Designing a minibinder against a BioF2-like acetyltransferase domain

The target is a BioF2-like acetyltransferase domain-containing protein from Actinomycetes, and the sequence used may represent just one of its domains. The binder is a 94-residue miniprotein. All structures and outcomes here are computational predictions, and none comes from an experiment.

Target sequence: MSLVLHAETDRARWLEAWRALPTREPFAHPDFVAMFAARGVRPLAAVDSGAIFPFLLRDLEAEHWTEPGENRRDVAVPYGYGGAFVTGPGVDPDLFWKRFDSWAHDHRVVCADARIFLQRDEVLPMSGWSEQPACDSAVVDLARYRALRDQSFSSSVRRNIRQAGRAGLTVAVEHDEAAWQAFREIYRATMDRRRATGSYYFTDAFFVRLHGLLGNLARLFVVRDASGEPLSGEVVLLGTTRAYSYLAGSTGPGRRSHANELCKGAVCDWLVRGPWQEFVLGGGNRPDDALLEYKLRFAPGGRRSYSTGSKVYDEAAYAELVRLRHAFHERERLEAHVPRRFPAYR

Starting binder: MRTFELFSLAEFSGTPEPFDAEVELSDDGLDLIIRVRPAGSPEEYAYRFRRDGDVFVLTSRSEGGDDPRLRERVFIAARKVLFQQNVRLRVKFP

Computed backbone of the complex, before any changes:
């Protein structure tokens, strides 16, 4: 079965498939994938009777270094985690991927790139893909947190949480428009301060759609000072057994008063009242990422490895795209292109 | 003139820092003006293009605008707006 669904026009059918997943991970939900829709970027899923592979089909004509009329595409997983999520053990991964590969060839896909979901028994084996280790993620064990509460955190985090509490900071789930706009400003300023790469600067349309997930797949936690001023915010995505720290930011005063630490503790307190067993904090794509080390202070011993997968469908087109990117930089007298590990033309 | 304000633009790979841009496209589709502001700079650099057949050709630019990093930002802003406006033309520097 090579059924490919669109997150918007096939939403009802996709949603039925998603509801059949035992864990109902947000990354496989049509509304999550639709957040990434844009001209030249289609939010799709390859669906079998027992598996869902959500992906973005990207027209290479949208890239500034290609010629108008470029008809080749590539595939990526939306920001988050991916793979072919399974409803049960009966799906043949070789057949699933062979059918997807055939679809990809028919749609002029040059290559595919995927960040593979942390829990490998909840996705199909990546048959025919080349896997590489990525970085690690920090994962809070919520059973441990339920037993130990903040004693499960490092001593520095505990101290900072106490200081935030004494300063009168409070945390609440807030979903109204004013709170959302405050969060967007805090997030943008945080990314600017950190000099984040473009992969962390999402479109206005993305934020509109993410706002629409609040109260369902997502929750916004806001930290305010004693006067009610917002100091930090964190968007948490919810599956059935896992929750995910998806986007977060803090103001200067928020950082000085430890707003983010208080927020993480409050999210853990909120999550242990429900069915969640893990709170995935994420990390970085580098072994010595300072952000990962900060996150591990909330989850000592909670380091979890994950991998990326890559597949090249058309070796000649792939090599040509690499050459085209390089030639563009030479022709237009730009700085030499420093490629990603995969695909090398990006 | 139709004006498009673009904030925190970045190429997903290759360009490490975001930038702001303003793109103006004339109603007849013949004139294109792109202004870029590098992160952390008070300076704004303007690039004016005129359509010549199947390309927009540079006709003037701000002093100091002959910087390879600024030029790529112009290409990024141009493709983003033109592609979204269903204009299948590219910009060209001499």
């Amino acid at each position: 079965m090579s059924l490919v669904l669109h997150a918007e026009t096939d939403r009802a059918r996709w949603l039925e498939a998603w509801r059949a997943l035992p864990t109902r991970e947000p990354f496989a939900h049509p509304d999550f994938v639709a957040m990434f829709a844009a001209r030249g970027v289609r939010p799709l899923a390859a669906v079998d009777s027992g598996a869902i592979f959500p992906f973005l089909l990207r027209d290479l004509e949208a890239e500034h270094w290609t010629e108008p009329g470029e008809n080749r595409r590539d595939v990526a997983v939306p920001y988050g985690y991916g793979g072919a999520f399974v409803t049960g053990p009966g799906v043949d991964p070789d057949l699933f991927w062979k059918r997807f590969d055939s679809w990809a060839h028919d749609h002029r896909v040059v290559c595919a790139d995927a960040r593979i979901f942390l829990q490998r028994d909840e996705v199909l084996p990546m048959s025919g893909w080349s896997e590489q280790p990525a970085c690690d993620s920090a994962v809070v064990d919520l059973a441990r947190y339920r037993a130990l509460r903040d004693q499960s955190f490092s001593s520095s985090v505990r101290r900072n949480i106490r200081q935030a509490g004494r300063a009168g900071l409070t945390v609440a789930v807030e979903h109204d428009e004013a709170a959302w706009q405050a969060f967007r400003e805090i997030y943008r300023a945080t990314m600017d301060r950190r000099r984040a790469t473009g992969s962390y600067y999402f479109t206005d349309a993305f934020f509109v759609r993410l706002h629409g997930l609040l109260g369902n797949l997502a929750r916004l936690f806001v930290v305010r000072d004693a006067s009610g001023e917002p100091l930090s915010g964190e968007v948490v995505l919810l599956g059935t057994t896992r929750a995910y720290s998806y986007l977060a930011g803090s103001t200067g005063p928020g950082r000085r008063s430890h707003a983010n630490e208080l927020c993480k503790g409050a999210v853990c307190d909120w999550l242990v009242r429900g069915p969640w067993q893990e709170f995935v904090l994420g990390g970085g794509n580098r072994p010595d990422d300072a952000l990962l080390e900060y996150k591990l202070r909330f989850a000592p011993g909670g380091r979890r490895s994950y991998s990326t997968g890559s597949k090249v469908y058309d070796e000649a087109a792939y090599a040509e795209l690499v050459r085209l990117r390089h030639a563009f930089h030479e022709r237009e007298r730009l700085e030499a292109h420093v490629p990603r590990r995969f695909p090398a033309y990006r | 003139m139709r004006t498009f304000e673009l904030f925190s633009l970045a190429e997903f790979s290759g360009t490490p820092e975001p930038f702001d841009a303003e793109v103006e496209l004339s109603d007849d589709g013949l004139d294109l003006i792109i202004r870029v502001r590098p992160a952390g700079s008070p300076e704004e650099y303007a690039y004016r293009f005129r359509r010549d057949g199947d390309v927009f050709v540079l006709t003037s630019r701000s002093e100091g605008g002959d910087d390879p990093r600024l030029r790529e930002r112009v290409f990024i802003a141009a493709r983003k707006v033109l592609f979204q406006q269903n204009v299948r033309l590219r910009v060209k520097f001499p």

The site combines helices and loops from several stretches of the target. The binder's first helix lies across a largely acidic segment from Glu61 to Glu67, with Arg39 on one side and the region from Arg325 to Glu335 on the other. The binder's first two strands reach another patch, between target Arg188 and Tyr201. Each candidate is made from the incumbent, the best design so far, and is compared with it.

1. Binder Phe75 to Trp makes the modelled interaction weaker. The phenylalanine rests against target His64, Phe328 and Glu332, and the tryptophan meets the same residues. The binder shifts, however: its Glu11 loses contact with target His64 and Arg325, while its Gln84 gains a backbone hydrogen bond to target Arg39. A plausible inference is that the larger ring fits only by displacing the binder. The starting design remains the incumbent.

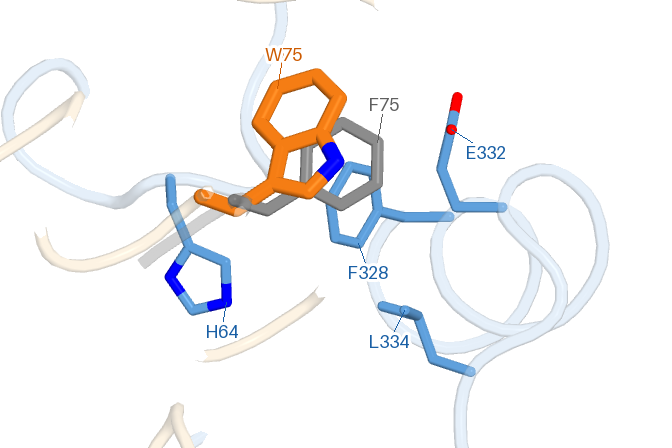
Phe75 to Trp beside target His64, Phe328, Glu332 and Leu334, with the old side chain gray, the new one orange and target residues blue. Here and below, any dashes link polar atoms that lie close in one sampled model; only those that persist from model to model count as bonds in the text.

2. Binder Phe83 to Ile leaves predicted binding about the same. The aromatic ring spans target Arg39, Gly40, Glu61 and Ala62, whereas the shorter isoleucine reaches only Glu61. Elsewhere, binder Arg88 gains contact with target Pro68, and binder Ser13 leaves target Arg340. The ring's broad coverage seems to matter less than its appearance suggests. Phe83 stays, since only an improvement replaces the incumbent.

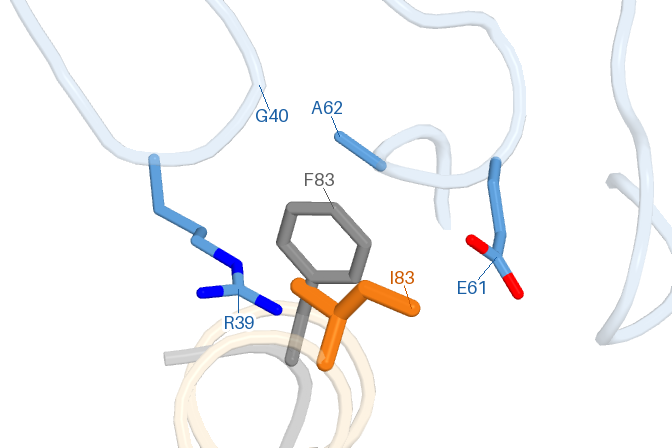
Phe83 to Ile, shown with target Arg39, Gly40, Glu61 and Ala62.

3. For binder Glu11 to Lys, the predicted effect is neutral. On the first strand, the glutamate forms a salt bridge with target Arg325 and touches His64, but it also sits near the like charge of Glu63. Lysine gives all of this up and lies against target Gly198, while the backbone of binder Ser13 gains a hydrogen bond to Arg325. Attraction and repulsion may have roughly cancelled at the original glutamate. The substitution is not kept.

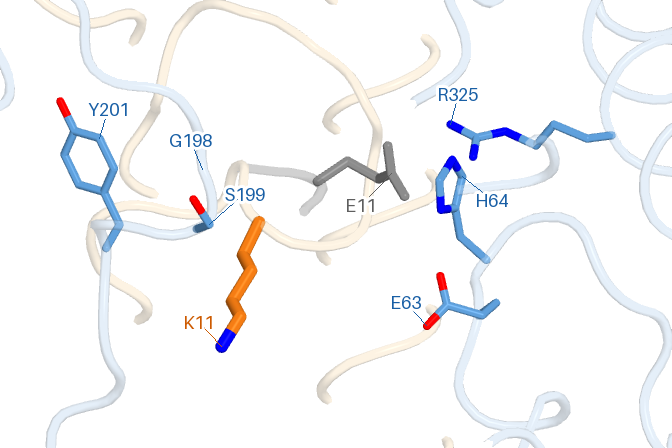
Position 11 as Glu and as Lys, among target Glu63, His64, Gly198, Ser199, Tyr201 and Arg325.

4. Binder Pro18 to Tyr is computed to make little difference. Either ring, projecting from the second strand, leans on target Tyr201. The binder moves, losing the hydrogen bond from its Ser8 to target Arg188 and the contacts of its Glu11 with target His64 and Arg325. The larger side chain finds no new partner, and the lost contacts appear dispensable. The incumbent keeps its proline.

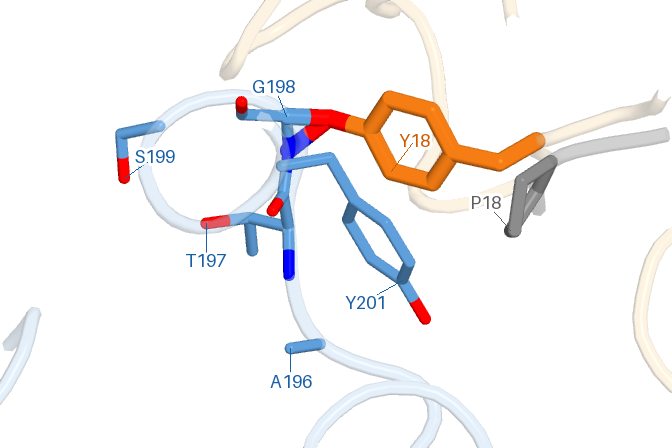
Pro18 to Tyr near target Ala196, Thr197, Gly198, Ser199 and Tyr201.

5. With binder Glu11 to Leu, the modelled interaction is essentially unchanged. Leucine drops both the salt bridge to target Arg325 and the unfavorable approach to Glu63, and merely grazes Gly198. Binder Gln84 again picks up a backbone hydrogen bond to target Arg39. Acidic, basic and nonpolar side chains perform alike at position 11, which suggests that it contributes little overall. Glu11 is retained.

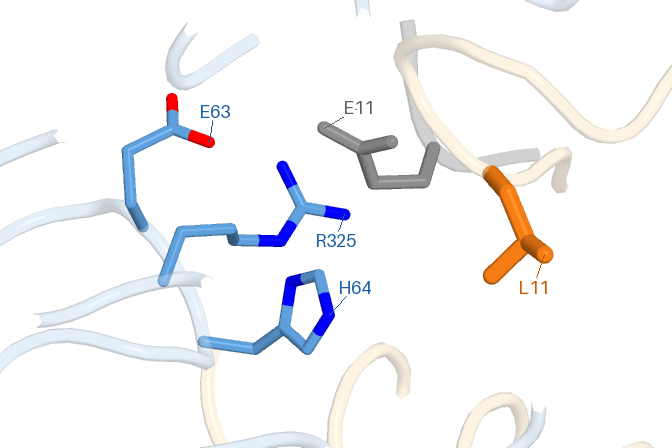
Glu11 to Leu, with target Glu63, His64 and Arg325.

6. Binder Gln84 to Phe has no clear predicted effect. This helix position lies against target Arg39, and phenylalanine keeps that contact while adding a hydrogen bond through its backbone. Small gains and losses occur elsewhere. An aromatic ring can pair well with arginine's positive charge, but here it offers no evident advantage over glutamine, and the candidate is set aside.

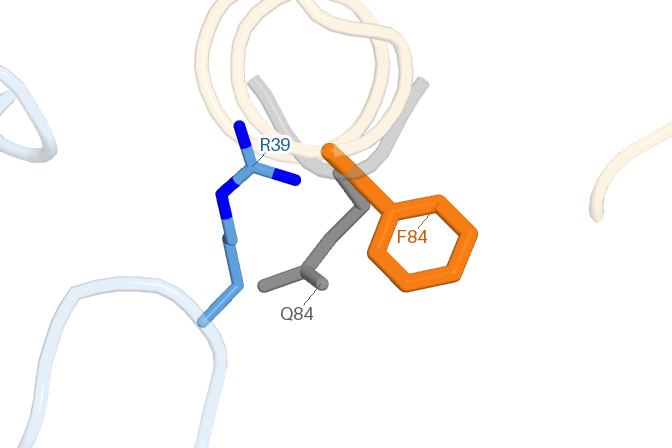
Gln84 to Phe next to target Arg39.

7. Binder Ser8 to Met, Glu72 to Trp and Phe83 to Asn together give what is expected to be a much weaker binder. In the incumbent, Ser8 hydrogen-bonds to target Arg188, and Phe83 covers the surface around target Arg39 and Glu61. Glu72 hydrogen-bonds to target His64, forms a salt bridge with Arg325 and touches Leu334. The candidate cannot be placed reliably on the target, so its contacts are unknown. A bulky tryptophan in a polar network is a reasonable suspect, but no single substitution can be blamed. None is carried forward.

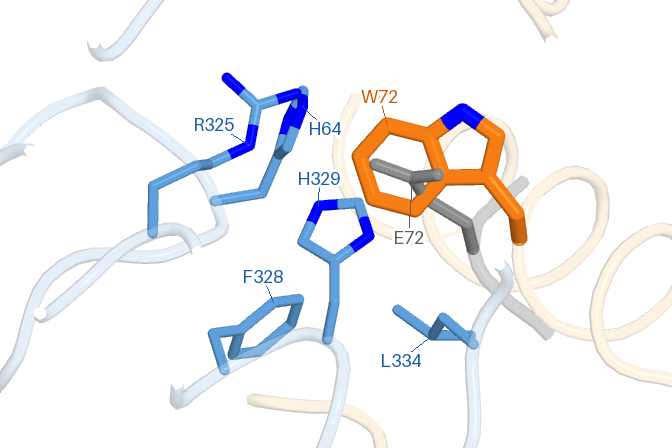
Glu72 to Trp, shown with target His64, Arg325, Phe328, His329 and Leu334.

8. Binder Phe12 to Ile is computed to be neither favorable nor unfavorable. The phenylalanine, on the first strand, contacts target Ser199, while isoleucine only brushes Glu63 and Arg346. Neighboring binder Ser13 gains a hydrogen bond to target Arg325. A large nonpolar ring may have little to gain from such polar surroundings. The incumbent stands.

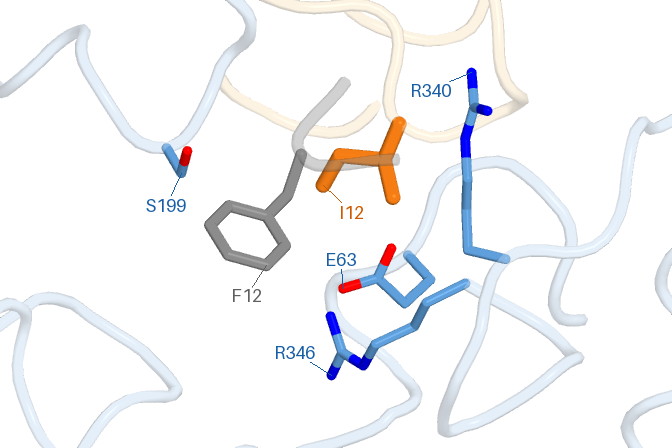
Phe12 to Ile among target Glu63, Ser199, Arg340 and Arg346.

9. After binder Ser13 to Glu, predicted binding holds level. This loop serine touches target Arg340 and Arg346 and hydrogen-bonds to the backbone of the latter. An acid might seem well suited to these arginines, yet the glutamate makes only glancing contact with Arg340 and forms no salt bridge. Having an opposite charge nearby does not guarantee a pairing. Ser13 remains.

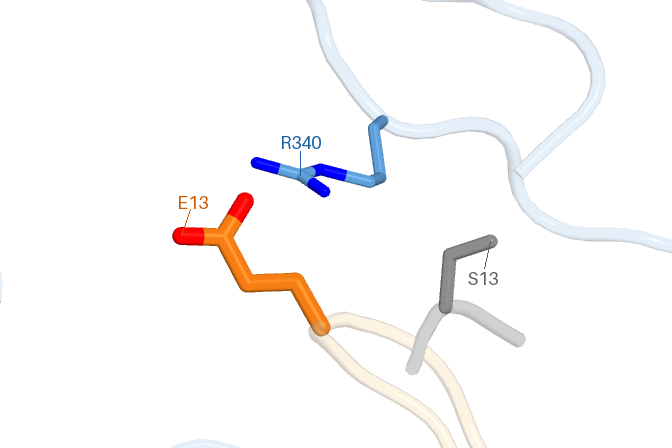
Ser13 to Glu near target Arg340, with the old binder laid onto the new pose.

10. For binder Arg71 to Leu, Glu72 to Lys and Ile76 to Leu, the predicted effect is strongly negative. Arg71 ordinarily hydrogen-bonds to the backbone of target Glu332 and Arg333, Glu72 links target His64 and Arg325, and Ile76 rests on His64. No trustworthy complex emerges for this candidate. Leucine's side chain cannot supply arginine's hydrogen bonds, lysine reverses a charge, and the second leucine changes the shape facing His64. Any or all may contribute, and the whole set is discarded.

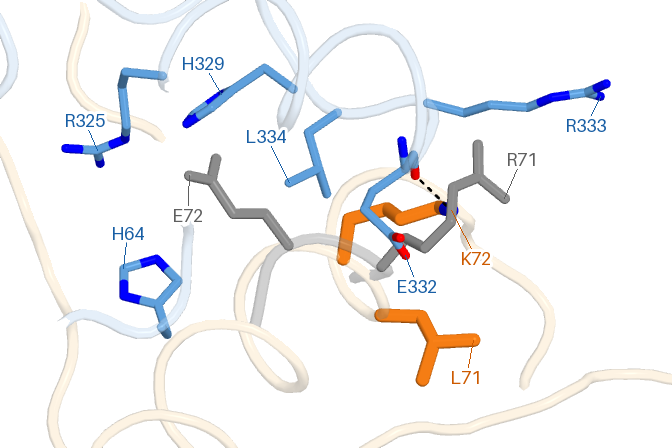
Glu72 to Lys and Arg71 to Leu, with target His64, Arg325, His329, Glu332, Arg333 and Leu334.

11. Binder Pro68 to Gln leaves the modelled interaction much as it was. The proline, in the first helix, hardly reaches target Arg333 and Leu334. Glutamine contacts both, extends to Glu335 and hydrogen-bonds to the backbone of Arg333. Binder Arg71 loses its own bond to that backbone, however, so the gain may amount to an exchange. The substitution is not adopted.

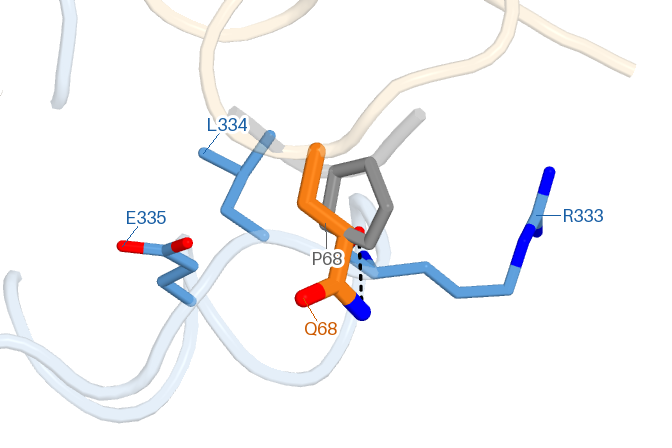
Binder Pro68 to Gln beside target Arg333, Leu334 and Glu335.

12. Binder Pro68 to Ile, Glu72 to Arg and Arg90 to Lys have a neutral predicted effect as a group. Ile68 settles against target Arg333. Arg72 loses the bonds to target His64 and Arg325, and now faces Arg325 with a like charge while touching His329 and Leu334. Lys90 preserves the salt bridge to target Glu67 and adds contact with target Pro68. Gains may offset losses, but a positive charge at position 72 can evidently be tolerated, so charge reversal alone is a doubtful explanation for candidate 10. The incumbent is unchanged.

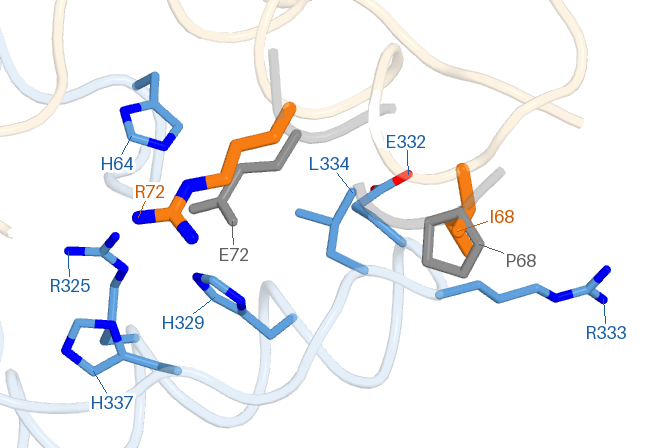
Glu72 to Arg and binder Pro68 to Ile, among target His64, Arg325, His329, Glu332, Arg333, Leu334 and His337.

13. Binder Gln84 to Glu makes the modelled interaction stronger. The glutamate keeps the contact with target Arg39 and adds a backbone hydrogen bond to it, while binder Glu11 moves away from target Glu63 and His64. Phenylalanine made that backbone bond without benefit, so the bond is unlikely to be the whole explanation. Attraction between the new negative charge and Arg39 is a better inference, although no salt bridge appears. This candidate becomes the incumbent.

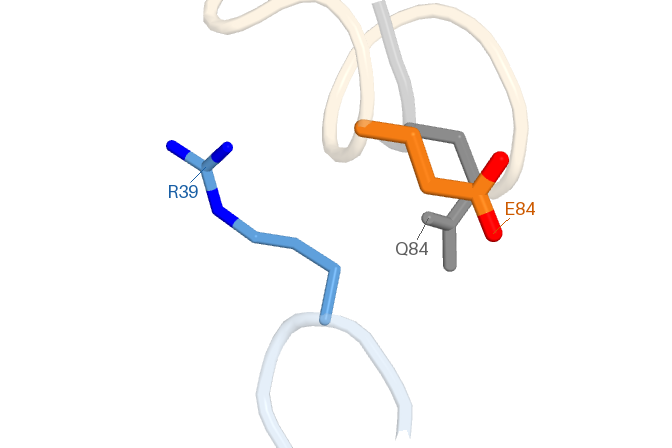
Gln84 to Glu alongside target Arg39.

14. The combination of binder Phe7 to Arg, Ser8 to Ala and Leu9 to Ile is computed to be favorable. In the incumbent carrying Glu84, none of these first-strand positions holds a steady contact with the target. Arg7 now forms a salt bridge with target Asp192, despite lying near the like charge of Arg188, while Ala8 and Ile9 still make no lasting contact. The salt bridge is the visible gain, but the other substitutions could act through the strand's conformation, so credit cannot be divided. All three join Glu84 in the new incumbent.

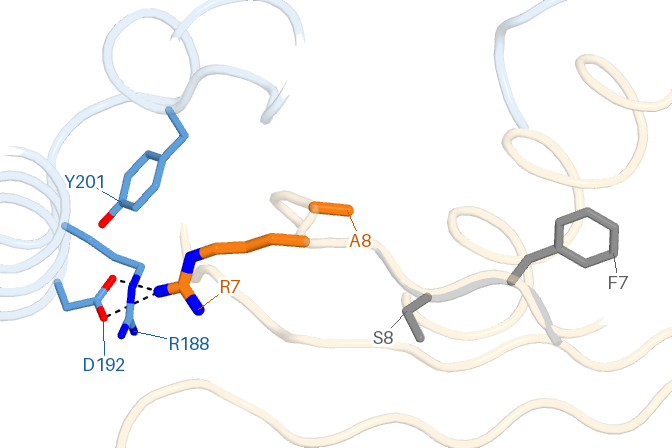
Phe7 to Arg and Ser8 to Ala near target Arg188, Asp192 and Tyr201, with the old binder laid onto the new pose.

15. Binder Phe83 to Val yields no appreciable change in predicted binding. Valine gives up the ring's packing against target Arg39, Gly40, Glu61 and Ala62. Its backbone hydrogen-bonds to Arg39, while binder Glu84 loses the corresponding bond. As with isoleucine, a smaller nonpolar residue seems adequate here. The incumbent keeps Phe83.

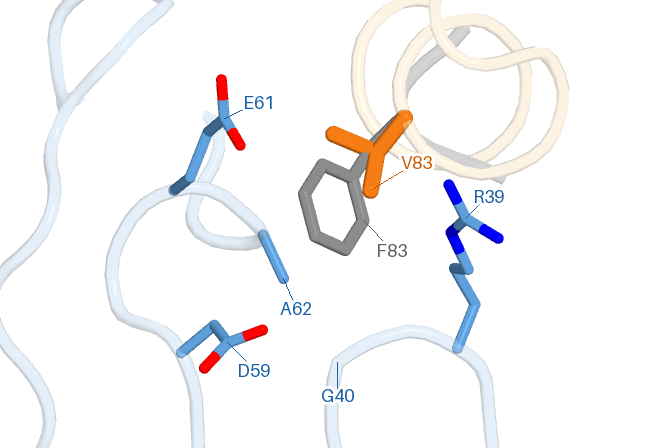
Phe83 to Val, shown with target Arg39, Gly40, Asp59, Glu61 and Ala62.

16. Binder Ile76 to His is expected to give a weaker binder. Both side chains lie against target His64. Binder Glu72 regains packing against that histidine, but binder Arg69 loses its salt bridge to target Glu335. The contacts explain the result only in part; a flat, polar ring may suit this position less well than a branched hydrocarbon. Ile76 stays.

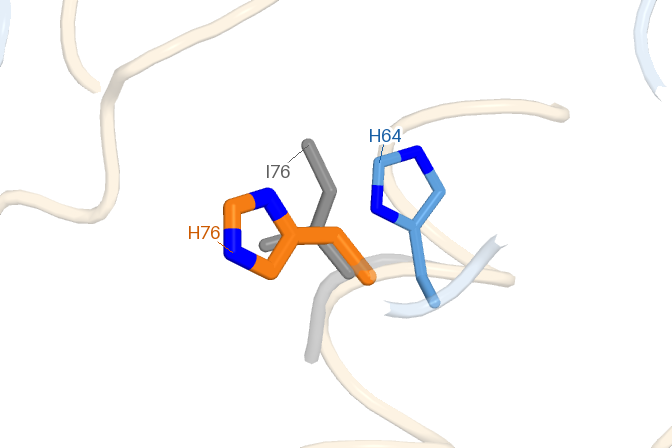
Ile76 to His against target His64.

The best design overall is candidate 14, which carries Phe7 to Arg, Ser8 to Ala, Leu9 to Ile and Gln84 to Glu. It is predicted to bind far better than the starting design, and its interface is modelled with confidence.

Final binder: MRTFELRAIAEFSGTPEPFDAEVELSDDGLDLIIRVRPAGSPEEYAYRFRRDGDVFVLTSRSEGGDDPRLRERVFIAARKVLFEQNVRLRVKFP

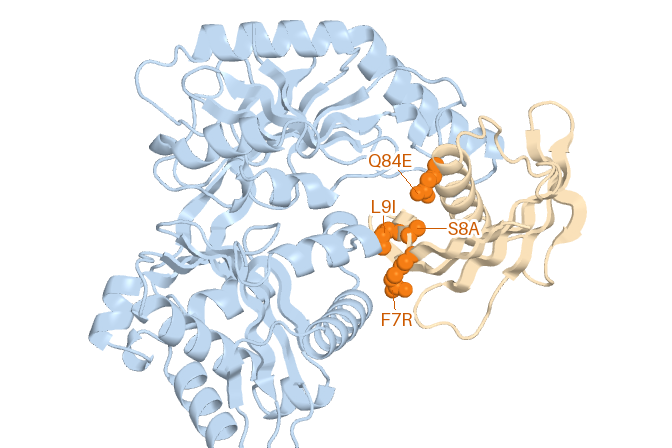
The whole final complex, with the target pale blue, the binder pale orange and the side chains that differ from the start as orange spheres.

The predictions favor keeping the binder's first helix as the core of the interface, with phenylalanine at 75 and nonpolar isoleucine at 76 against target His64. Around them, binder Arg71 bonds to the backbone of target Glu332 and Arg333, and binder Glu72 bridges target His64 and Arg325, although the individual worth of these residues is unresolved. Binder Arg79 bonds to the target loop around Glu63 and Thr66, and was never varied.

At the edges, the predictions favor complementary charge: glutamate at binder position 84 beside target Arg39 and, tested only together with Ala8 and Ile9, arginine at 7 opposite target Asp192. The final model also retains salt bridges from binder Glu17, Arg69, Arg88 and Arg90 to target Arg195, Glu335, Glu61 and Glu67, respectively. Binder position 83 accepts nonpolar side chains of different sizes, and positions 11, 12, 13, 18 and 68 are indifferent to the substitutions tried. The predictions argue against tryptophan at 75, histidine at 76, and combinations that pair a change at 72 with leucines at 71 and 76 or with methionine at 8 and asparagine at 83.